User: The target is FliW, a flagellar assembly factor from Clostridiaceae. What site does this 73-residue minibinder cover?

Target: MILQTKNFGEIEVEKSKFITFESGLLGFEEVKQYVFLSNPDQENPFHWMQAIEDPNLAFVITDPFLFKKDYEFEIPEKVMAELDIAKIEDVAVYCIAVVPENIRKMTINLRGPLVVNTERKIGKQIVLDGEAYDLKHYIFPDAKENNKG

Starting binder: QPFRSPEEREIIEAAARSARNGDFGRAAIEEDFARPGEGGPLAARREEIRERREELRRDRAERLRRALRRFRR

A model of the two together, with the target as the first chain:
Amino acid sequence: MILQTKNFGEIEVEKSKFITFESGLLGFEEVKQYVFLSNPDQENPFHWMQAIEDPNLAFVITDPFLFKKDYEFEIPEKVMAELDIAKIEDVAVYCIAVVPENIRKMTINLRGPLVVNTERKIGKQIVLDGEAYDLKHYIFPDAKENNKG
Amino acid sequence: QPFRSPEEREIIEAAARSARNGDFGRAAIEEDFARPGEGGPLAARREEIRERREELRRDRAERLRRALRRFRR
């Protein structure tokens, strides 16, 4: 299938690689199908979550465990059932990244993780309550000190 | 509009900013990461990120089992 995209131009993707978020993402609930685009440089940990239905919509995502080693949360029982998760090996976790003009101030949102069943190609965004994790987790620790100064 | 918690509103704002900056964010990340040694902050962490990524891949199921409380024993 050929997709026209704002950020990547024309790309060819297989429908078998589409990931469906039945409830969508918060604020983007009407957009349900995405393809995950990896960086050609395999050492680059950032991916793009390109909407199938909207050429102009893509999110920057990454693996939160690369930047917060002790990251942990509970997947609610309802979400486990909705995602048909049978074993841990089928689970992937991503967080949306915000890339401002000064890349040293890049953040990831640890309170809204995306949980994907990679075998079923379905995902859901979870909202973590409480104050366990920052809404703006800076991946460069000295950025907080410089921002405050 | 439906009631949104403060947390949900911040998640929505982060997603909106990520989407708005998608084209810029791609270019910024790729340019920064491509310049080893003299590049920006991502390039400075290239080897660290590579080592962590390989570590996470090798032990991925075990790390997720520890991180996702429903799978703990």

Model: Its two helices and tail cover a long surface of FliW. The first helix passes target L26, F59 and V99, the second follows target F140, P45 and F65, and the tail reaches target M80 and I88. All structures and binding changes here are computed, not measured.

User: What does A15Q+R53M+A67R do to the binder?

Model: It ranks about the same, so the start remains the running best. Binder Q15 trades alanine's packing on target F28 and F59 for hydrogen bonds to L26 and Q125. Binder M53 gives up a hydrogen bond to target Q42 but touches L66, while binder R67 reaches the target K69 backbone. Gains and losses may cancel.

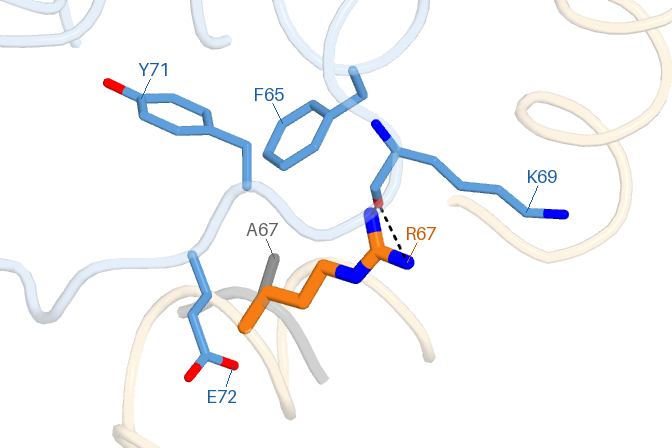
A67R, with the old side chain gray, the new one orange, and target F65, K69, Y71 and E72 blue. Only one of the repeated predictions is pictured each time, with dashes for its possible hydrogen bonds; the text counts only contacts that most of the models share.

User: And P41D?

Model: Predicted affinity hardly changes, and the swap is dropped. Aspartate keeps proline's contacts with target I103, R104 and F140 and adds a salt bridge to R104. The cost of pulling those charges from water may offset their attraction.

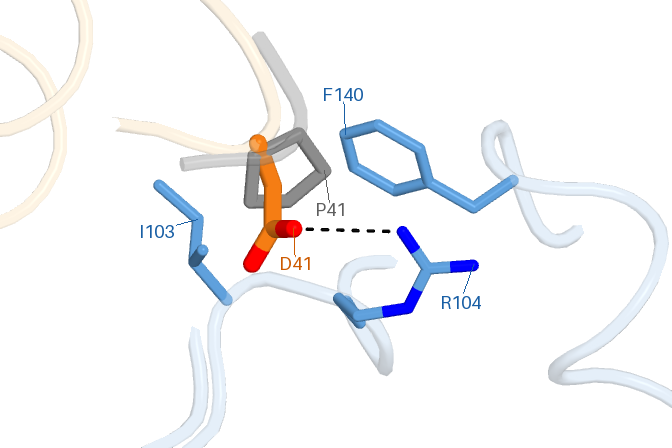
P41D beside target I103, R104 and F140.

User: How about F24I+L42A+R46P?

Model: This variant ranks lower than the start. Binder I24 loses target P100 and E101, binder A42 leaves target F46 and I103, and binder P46 forfeits salt bridges to target D41 and E43. Proline may also disturb the second helix, but no single swap can be blamed.

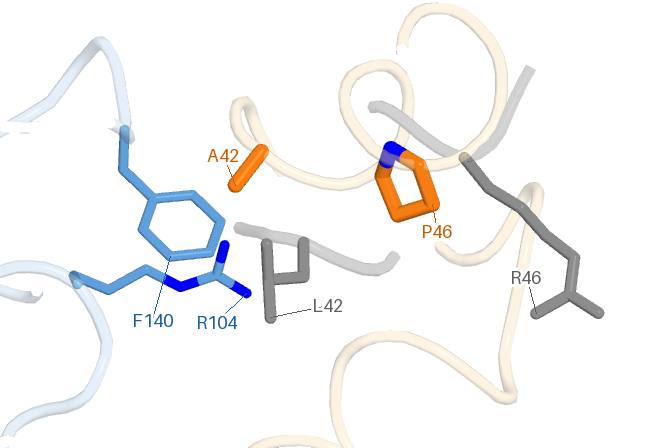
L42A+R46P near target R104 and F140, with the old binder laid onto the new pose.

User: What happens with F33Q?

Model: Predicted affinity increases, making this the running best. In the first helix, phenylalanine lies against target D41, E43, N44 and P45, whereas glutamine rests on Q42. A polar side chain is plausible beside this polar loop, but contacts are also lost elsewhere, and the gain has no clear structural explanation.

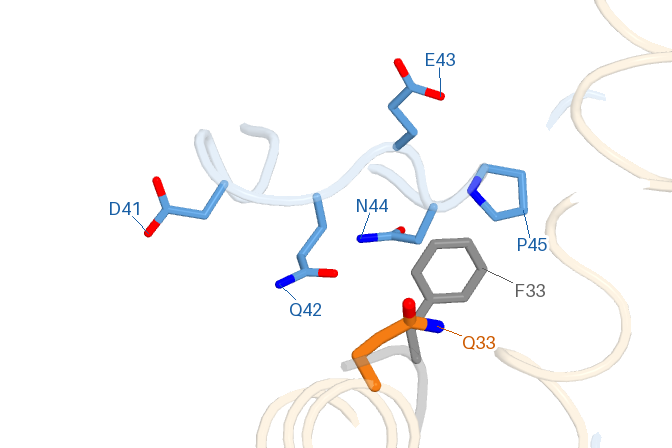
F33Q along the target loop from D41 to P45.

User: Building on that, what about I11V?

Model: It ranks level with the running best, so isoleucine stays. Valine, one carbon shorter, loses target L26 but still meets R111, G112 and V127. This first-helix position seems to tolerate a small trim.

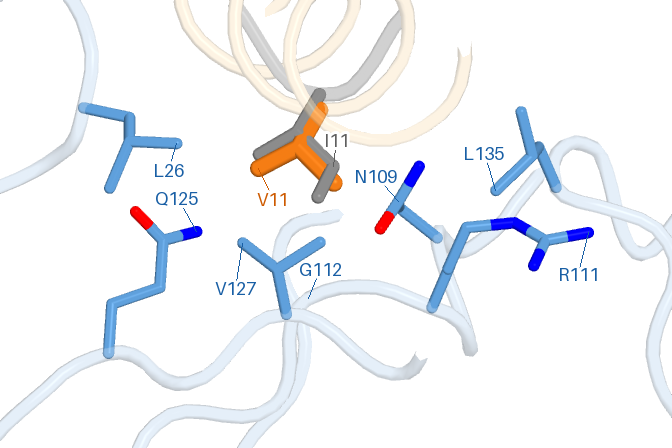
I11V among target residues including L26, R111, G112 and V127.

User: And R4D+A19S?

Model: The pair is predicted to destabilize the complex and is discarded. Reversing the charge at binder position 4 removes its salt bridge to target E29. Binder S19 still touches target F59, but brings a hydroxyl beside that nonpolar ring. Either swap could be responsible.

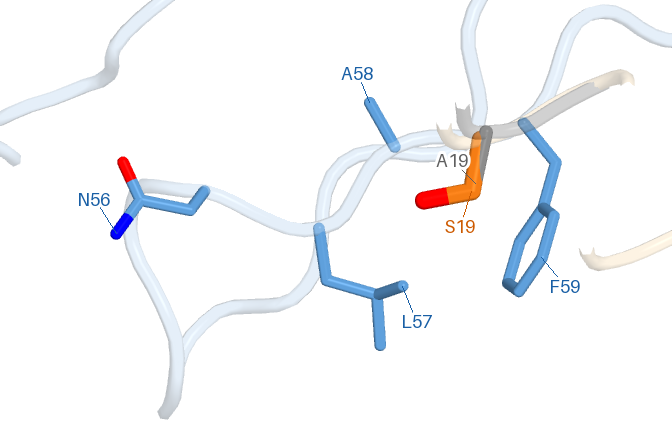
A19S beside target N56, L57, A58 and F59.

User: What does R45W+R60K give?

Model: It is less likely to bind, by the model, so both second-helix arginines stay. Tryptophan lies against target F140 and P141 but loses the hydrogen bond to the I139 backbone. Lysine pairs with target D63 instead of bonding to the E89 and V91 backbones. The new contacts may be poor substitutes for arginine's hydrogen bonds.

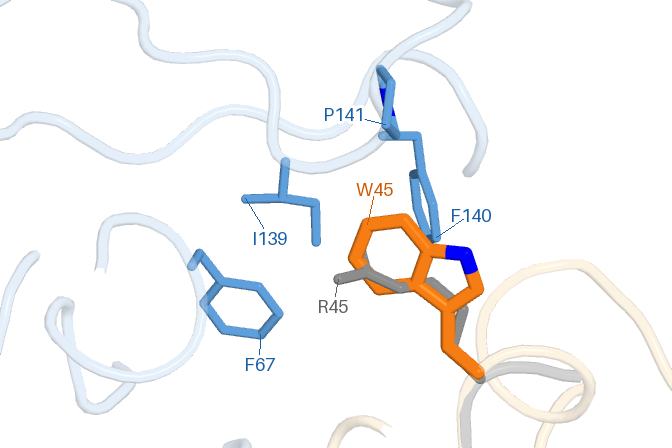
R45W with target F67, I139, F140 and P141.

User: How does L42W fare?

Model: Predicted affinity decreases sharply, and leucine stays. Leucine sits among target F46, I103 and F140, while tryptophan leaves I103 and reaches P45 and F67. Binder R26 and R60 each lose a hydrogen bond, suggesting that the bulky ring shifts the fit of both helices.

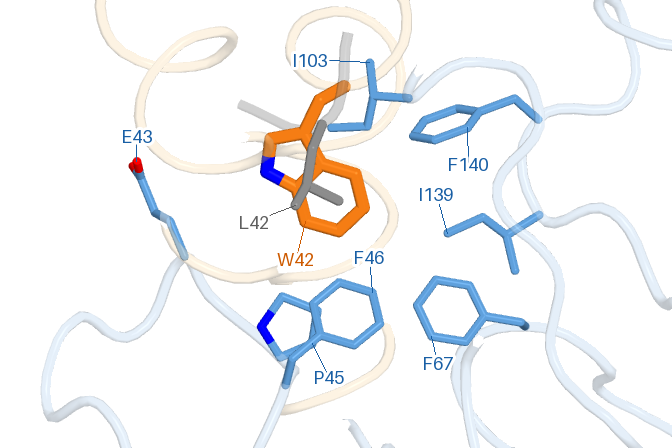
L42W among target residues including P45, F46, F67, I103 and F140.

User: What about R63K+L68V?

Model: The ranking is essentially unchanged, and neither swap is kept. Binder K63 meets target F65 and bonds to the backbone of K69, which arginine only brushes. Binder V68 retains target F73 and I75 and adds I88. Both swaps preserve side-chain character, which may be why they are tolerated.

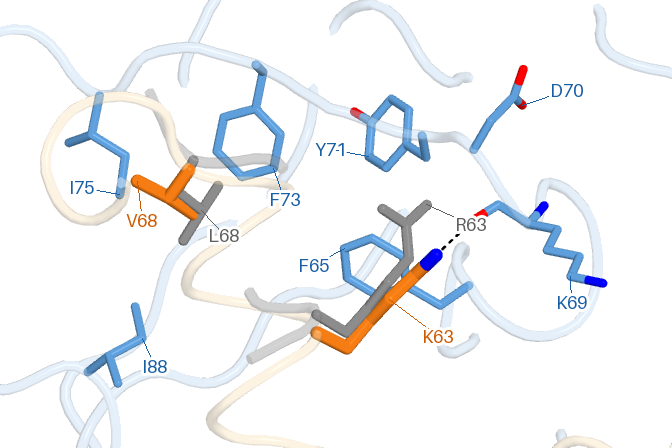
R63K+L68V near target residues including F65, K69, F73, I75 and I88.

User: And E13R+G25A?

Model: This variant ranks higher and becomes the running best. Binder A25 settles against target V99, which glycine only grazes, and alanine generally favors a helix more than glycine does. Binder position 13 has no lasting target contact before or after. That makes A25 the easier explanation, although the swaps are not tested separately.

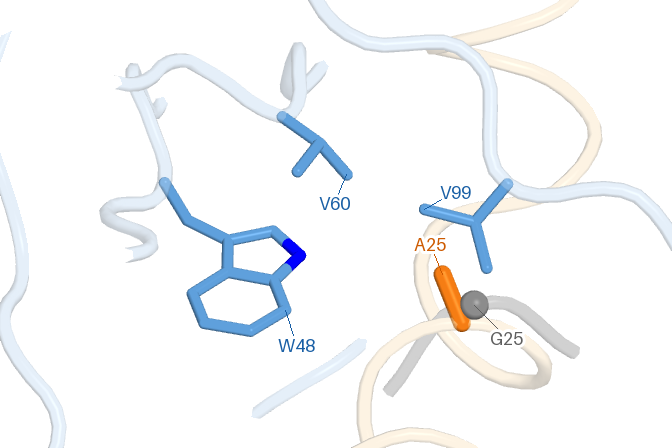
G25A facing target W48, V60 and V99.

User: What comes of I11A+A61R?

Model: It ranks far lower and is set aside. Alanine loses isoleucine's packing against target L26, G112 and V127, and nearby binder E7 and E8 lose contacts too. Binder R61 gains a salt bridge to target E89, apparently too little to make up for a loosened first helix.

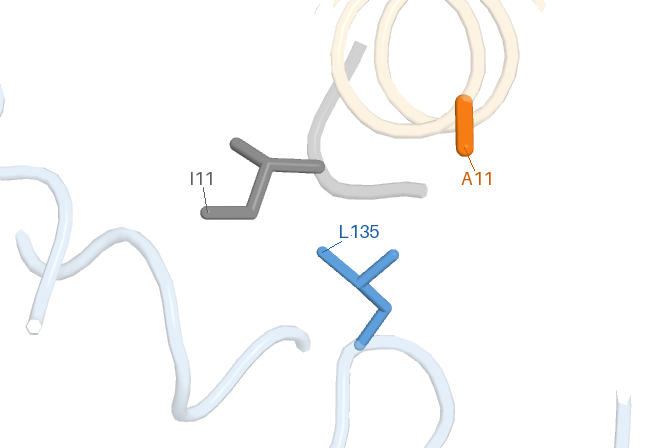
I11A near target L135, with the old binder laid onto the new pose.

User: How about L42F?

Model: Predicted affinity decreases, so leucine stays again. Phenylalanine keeps target F46, I103 and F140 and adds M106 and I139, while binder I29 loses target W48. With both aromatic swaps faring worse, this pocket seems to reward leucine's shape over extra bulk.

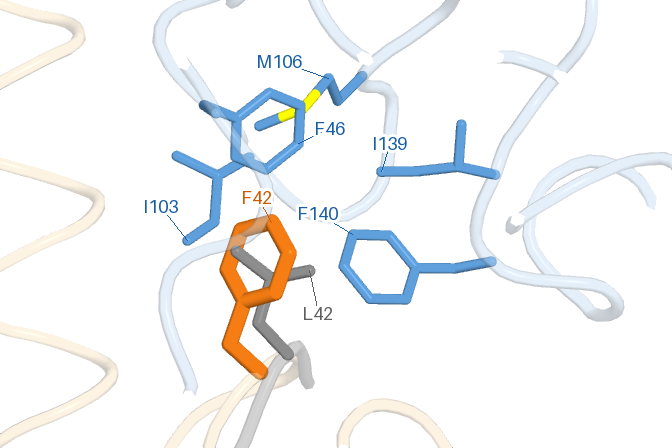
L42F among target F46, I103, M106, I139 and F140.

User: What does I49L+R70I+R72N do?

Model: It is predicted to stabilize the complex, and all three swaps enter the running best. Binder position 49 moves from target P45 to F67. In the tail, binder I70 adds target I75 and I88 to arginine's contact with M80, while binder N72 gives up a salt bridge to target E72. Better coverage of that hydrophobic patch is a plausible reason, though the credit cannot be divided.

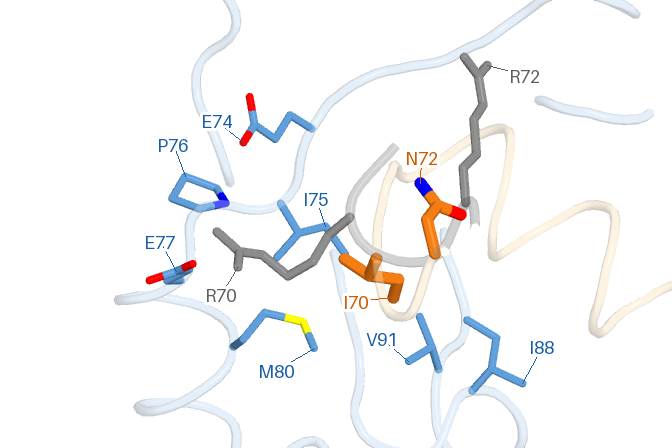
R70I+R72N near target residues including E74, I75, M80 and I88.

User: And D32E+F71Y?

Model: By the model, this variant is much less likely to bind, and it is dropped. Binder E32 touches target I103 just as aspartate does. Binder F71, however, nestles among target M80, I85, A86, K87 and I88, and tyrosine holds none of those contacts. Its hydroxyl is probably hard to bury there.

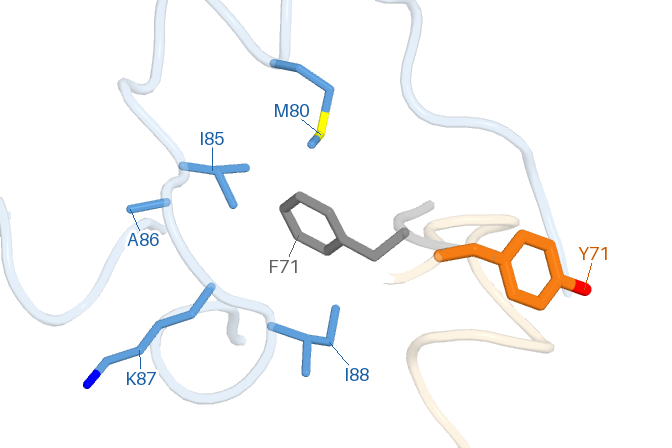
F71Y with target M80, I85, A86, K87 and I88.

User: What about Q33W+A61R+I70R?

Model: It ranks lower, leaving the running best unchanged. Binder W33 spreads over target D41, E43, N44 and P45, a loop that glutamine now only skims, and binder R61 pairs with target E89. But binder R70 surrenders isoleucine's packing on target I75, M80 and I88, which may outweigh those additions.

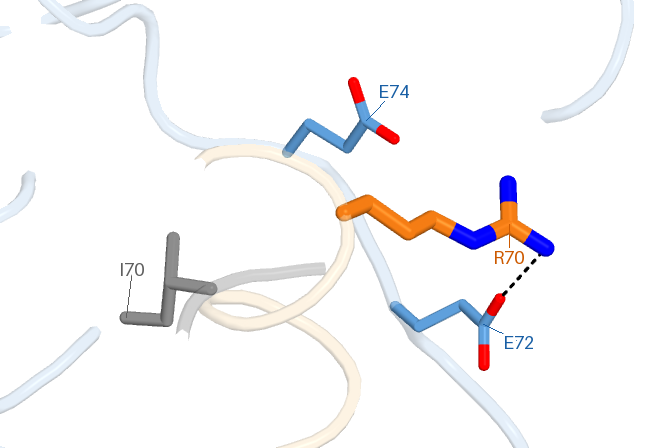
I70R near target E72 and E74, with the old binder laid onto the new pose.

User: And Q33W+R53M?

Model: Predicted affinity increases, giving a new running best. Binder W33 lies along target Q42 through P45, and binder M53 presses against target P45 and L66, both replacing glancing contacts. They may cooperate around that proline. Each also appears in an earlier variant that brings no gain, so context seems to matter.

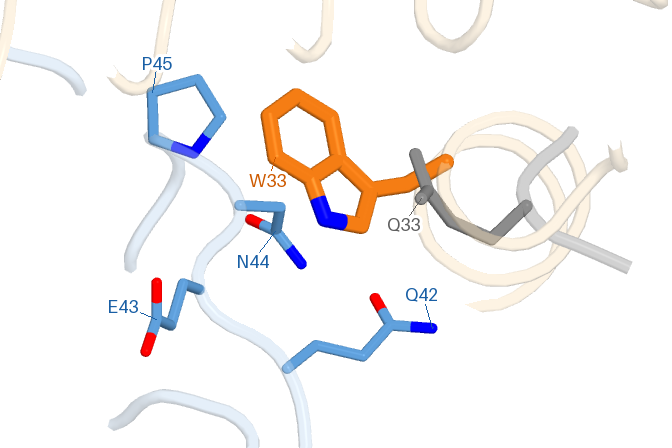
Q33W beside target Q42, E43, N44 and P45.

User: How does A15W+R52Y+R69H fare?

Model: It is predicted to destabilize the complex and is not kept. Binder W15 leaves alanine's place on target F28 and F59 for I96, V98, N109 and L135. Binder R4 and E7 lose salt bridges, suggesting a displaced first helix. Binder Y52 also loses the bond to the target L66 backbone, and binder H69 replaces a salt bridge to target E72 with a hydrogen bond.

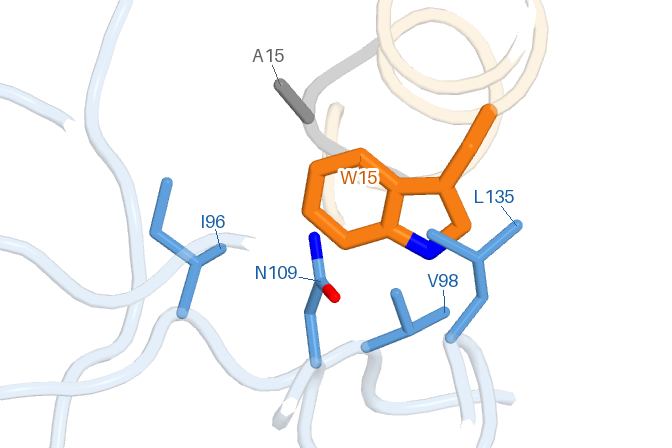
A15W with target I96, V98, N109 and L135, and the old binder laid onto the new pose.

User: What happens with A19S+L49H?

Model: Predicted affinity decreases steeply, so neither swap stays. Serine keeps target F59 and adds hydrogen bonds to the N56 and A58 backbones, and histidine keeps target F67 and adds L66. Binder E30 loses target N39, but the contacts hardly explain so large a drop. Burying polar groups against nonpolar residues may be the cost.

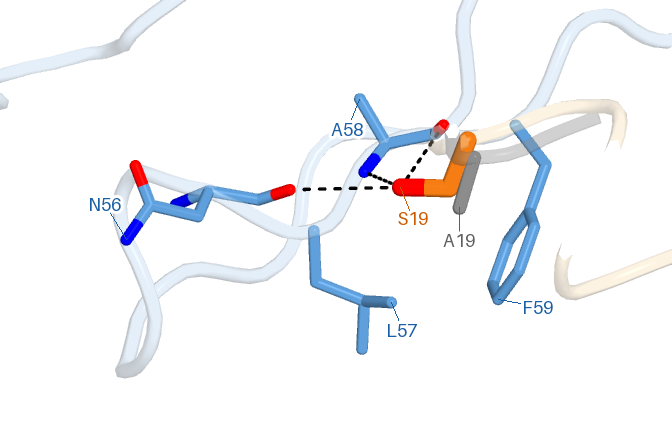
A19S next to target N56, L57, A58 and F59.

User: Which design is best overall?

Model: The one carrying E13R+G25A+F33W+I49L+R53M+R70I+R72N. It ranks far higher than the start, and its interface is predicted with confidence.

Final binder: QPFRSPEEREIIRAAARSARNGDFARAAIEEDWARPGEGGPLAARREELRERMEELRRDRAERLRRALRIFNR

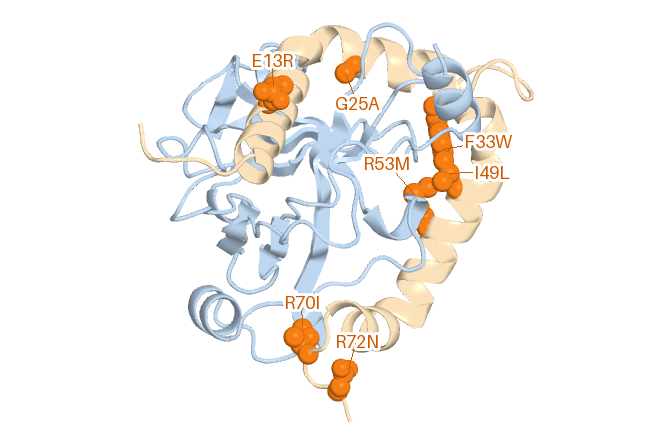
The whole final complex, with the target pale blue, the binder pale orange and side chains that differ from the start as orange spheres.

User: What does this target want from a binder?

Model: The predictions favor nonpolar side chains sized to fit each patch, though much of the evidence comes from combined swaps. On the first helix, that means isoleucine or valine at 11 against target V127, alanines at 15 and 19 against target F59, and alanine at 25 against target V99. At binder 33, glutamine outranks phenylalanine, and tryptophan paired with methionine at 53 ranks higher still.

On the second helix, they favor leucine at 42 between target F46 and F140, leucine at 49 on target F67, and arginines at 45, 52 and 60 that bond to the target backbone. In the tail, binder I70 and F71 cover target M80 and I88.

They argue against aromatic rings at binder 42 and, less directly, against alanine at 11, tryptophan at 15, proline at 46 and polar groups at 19, 49 or 71. An added salt bridge or a broader contact is not in itself enough to raise predicted affinity.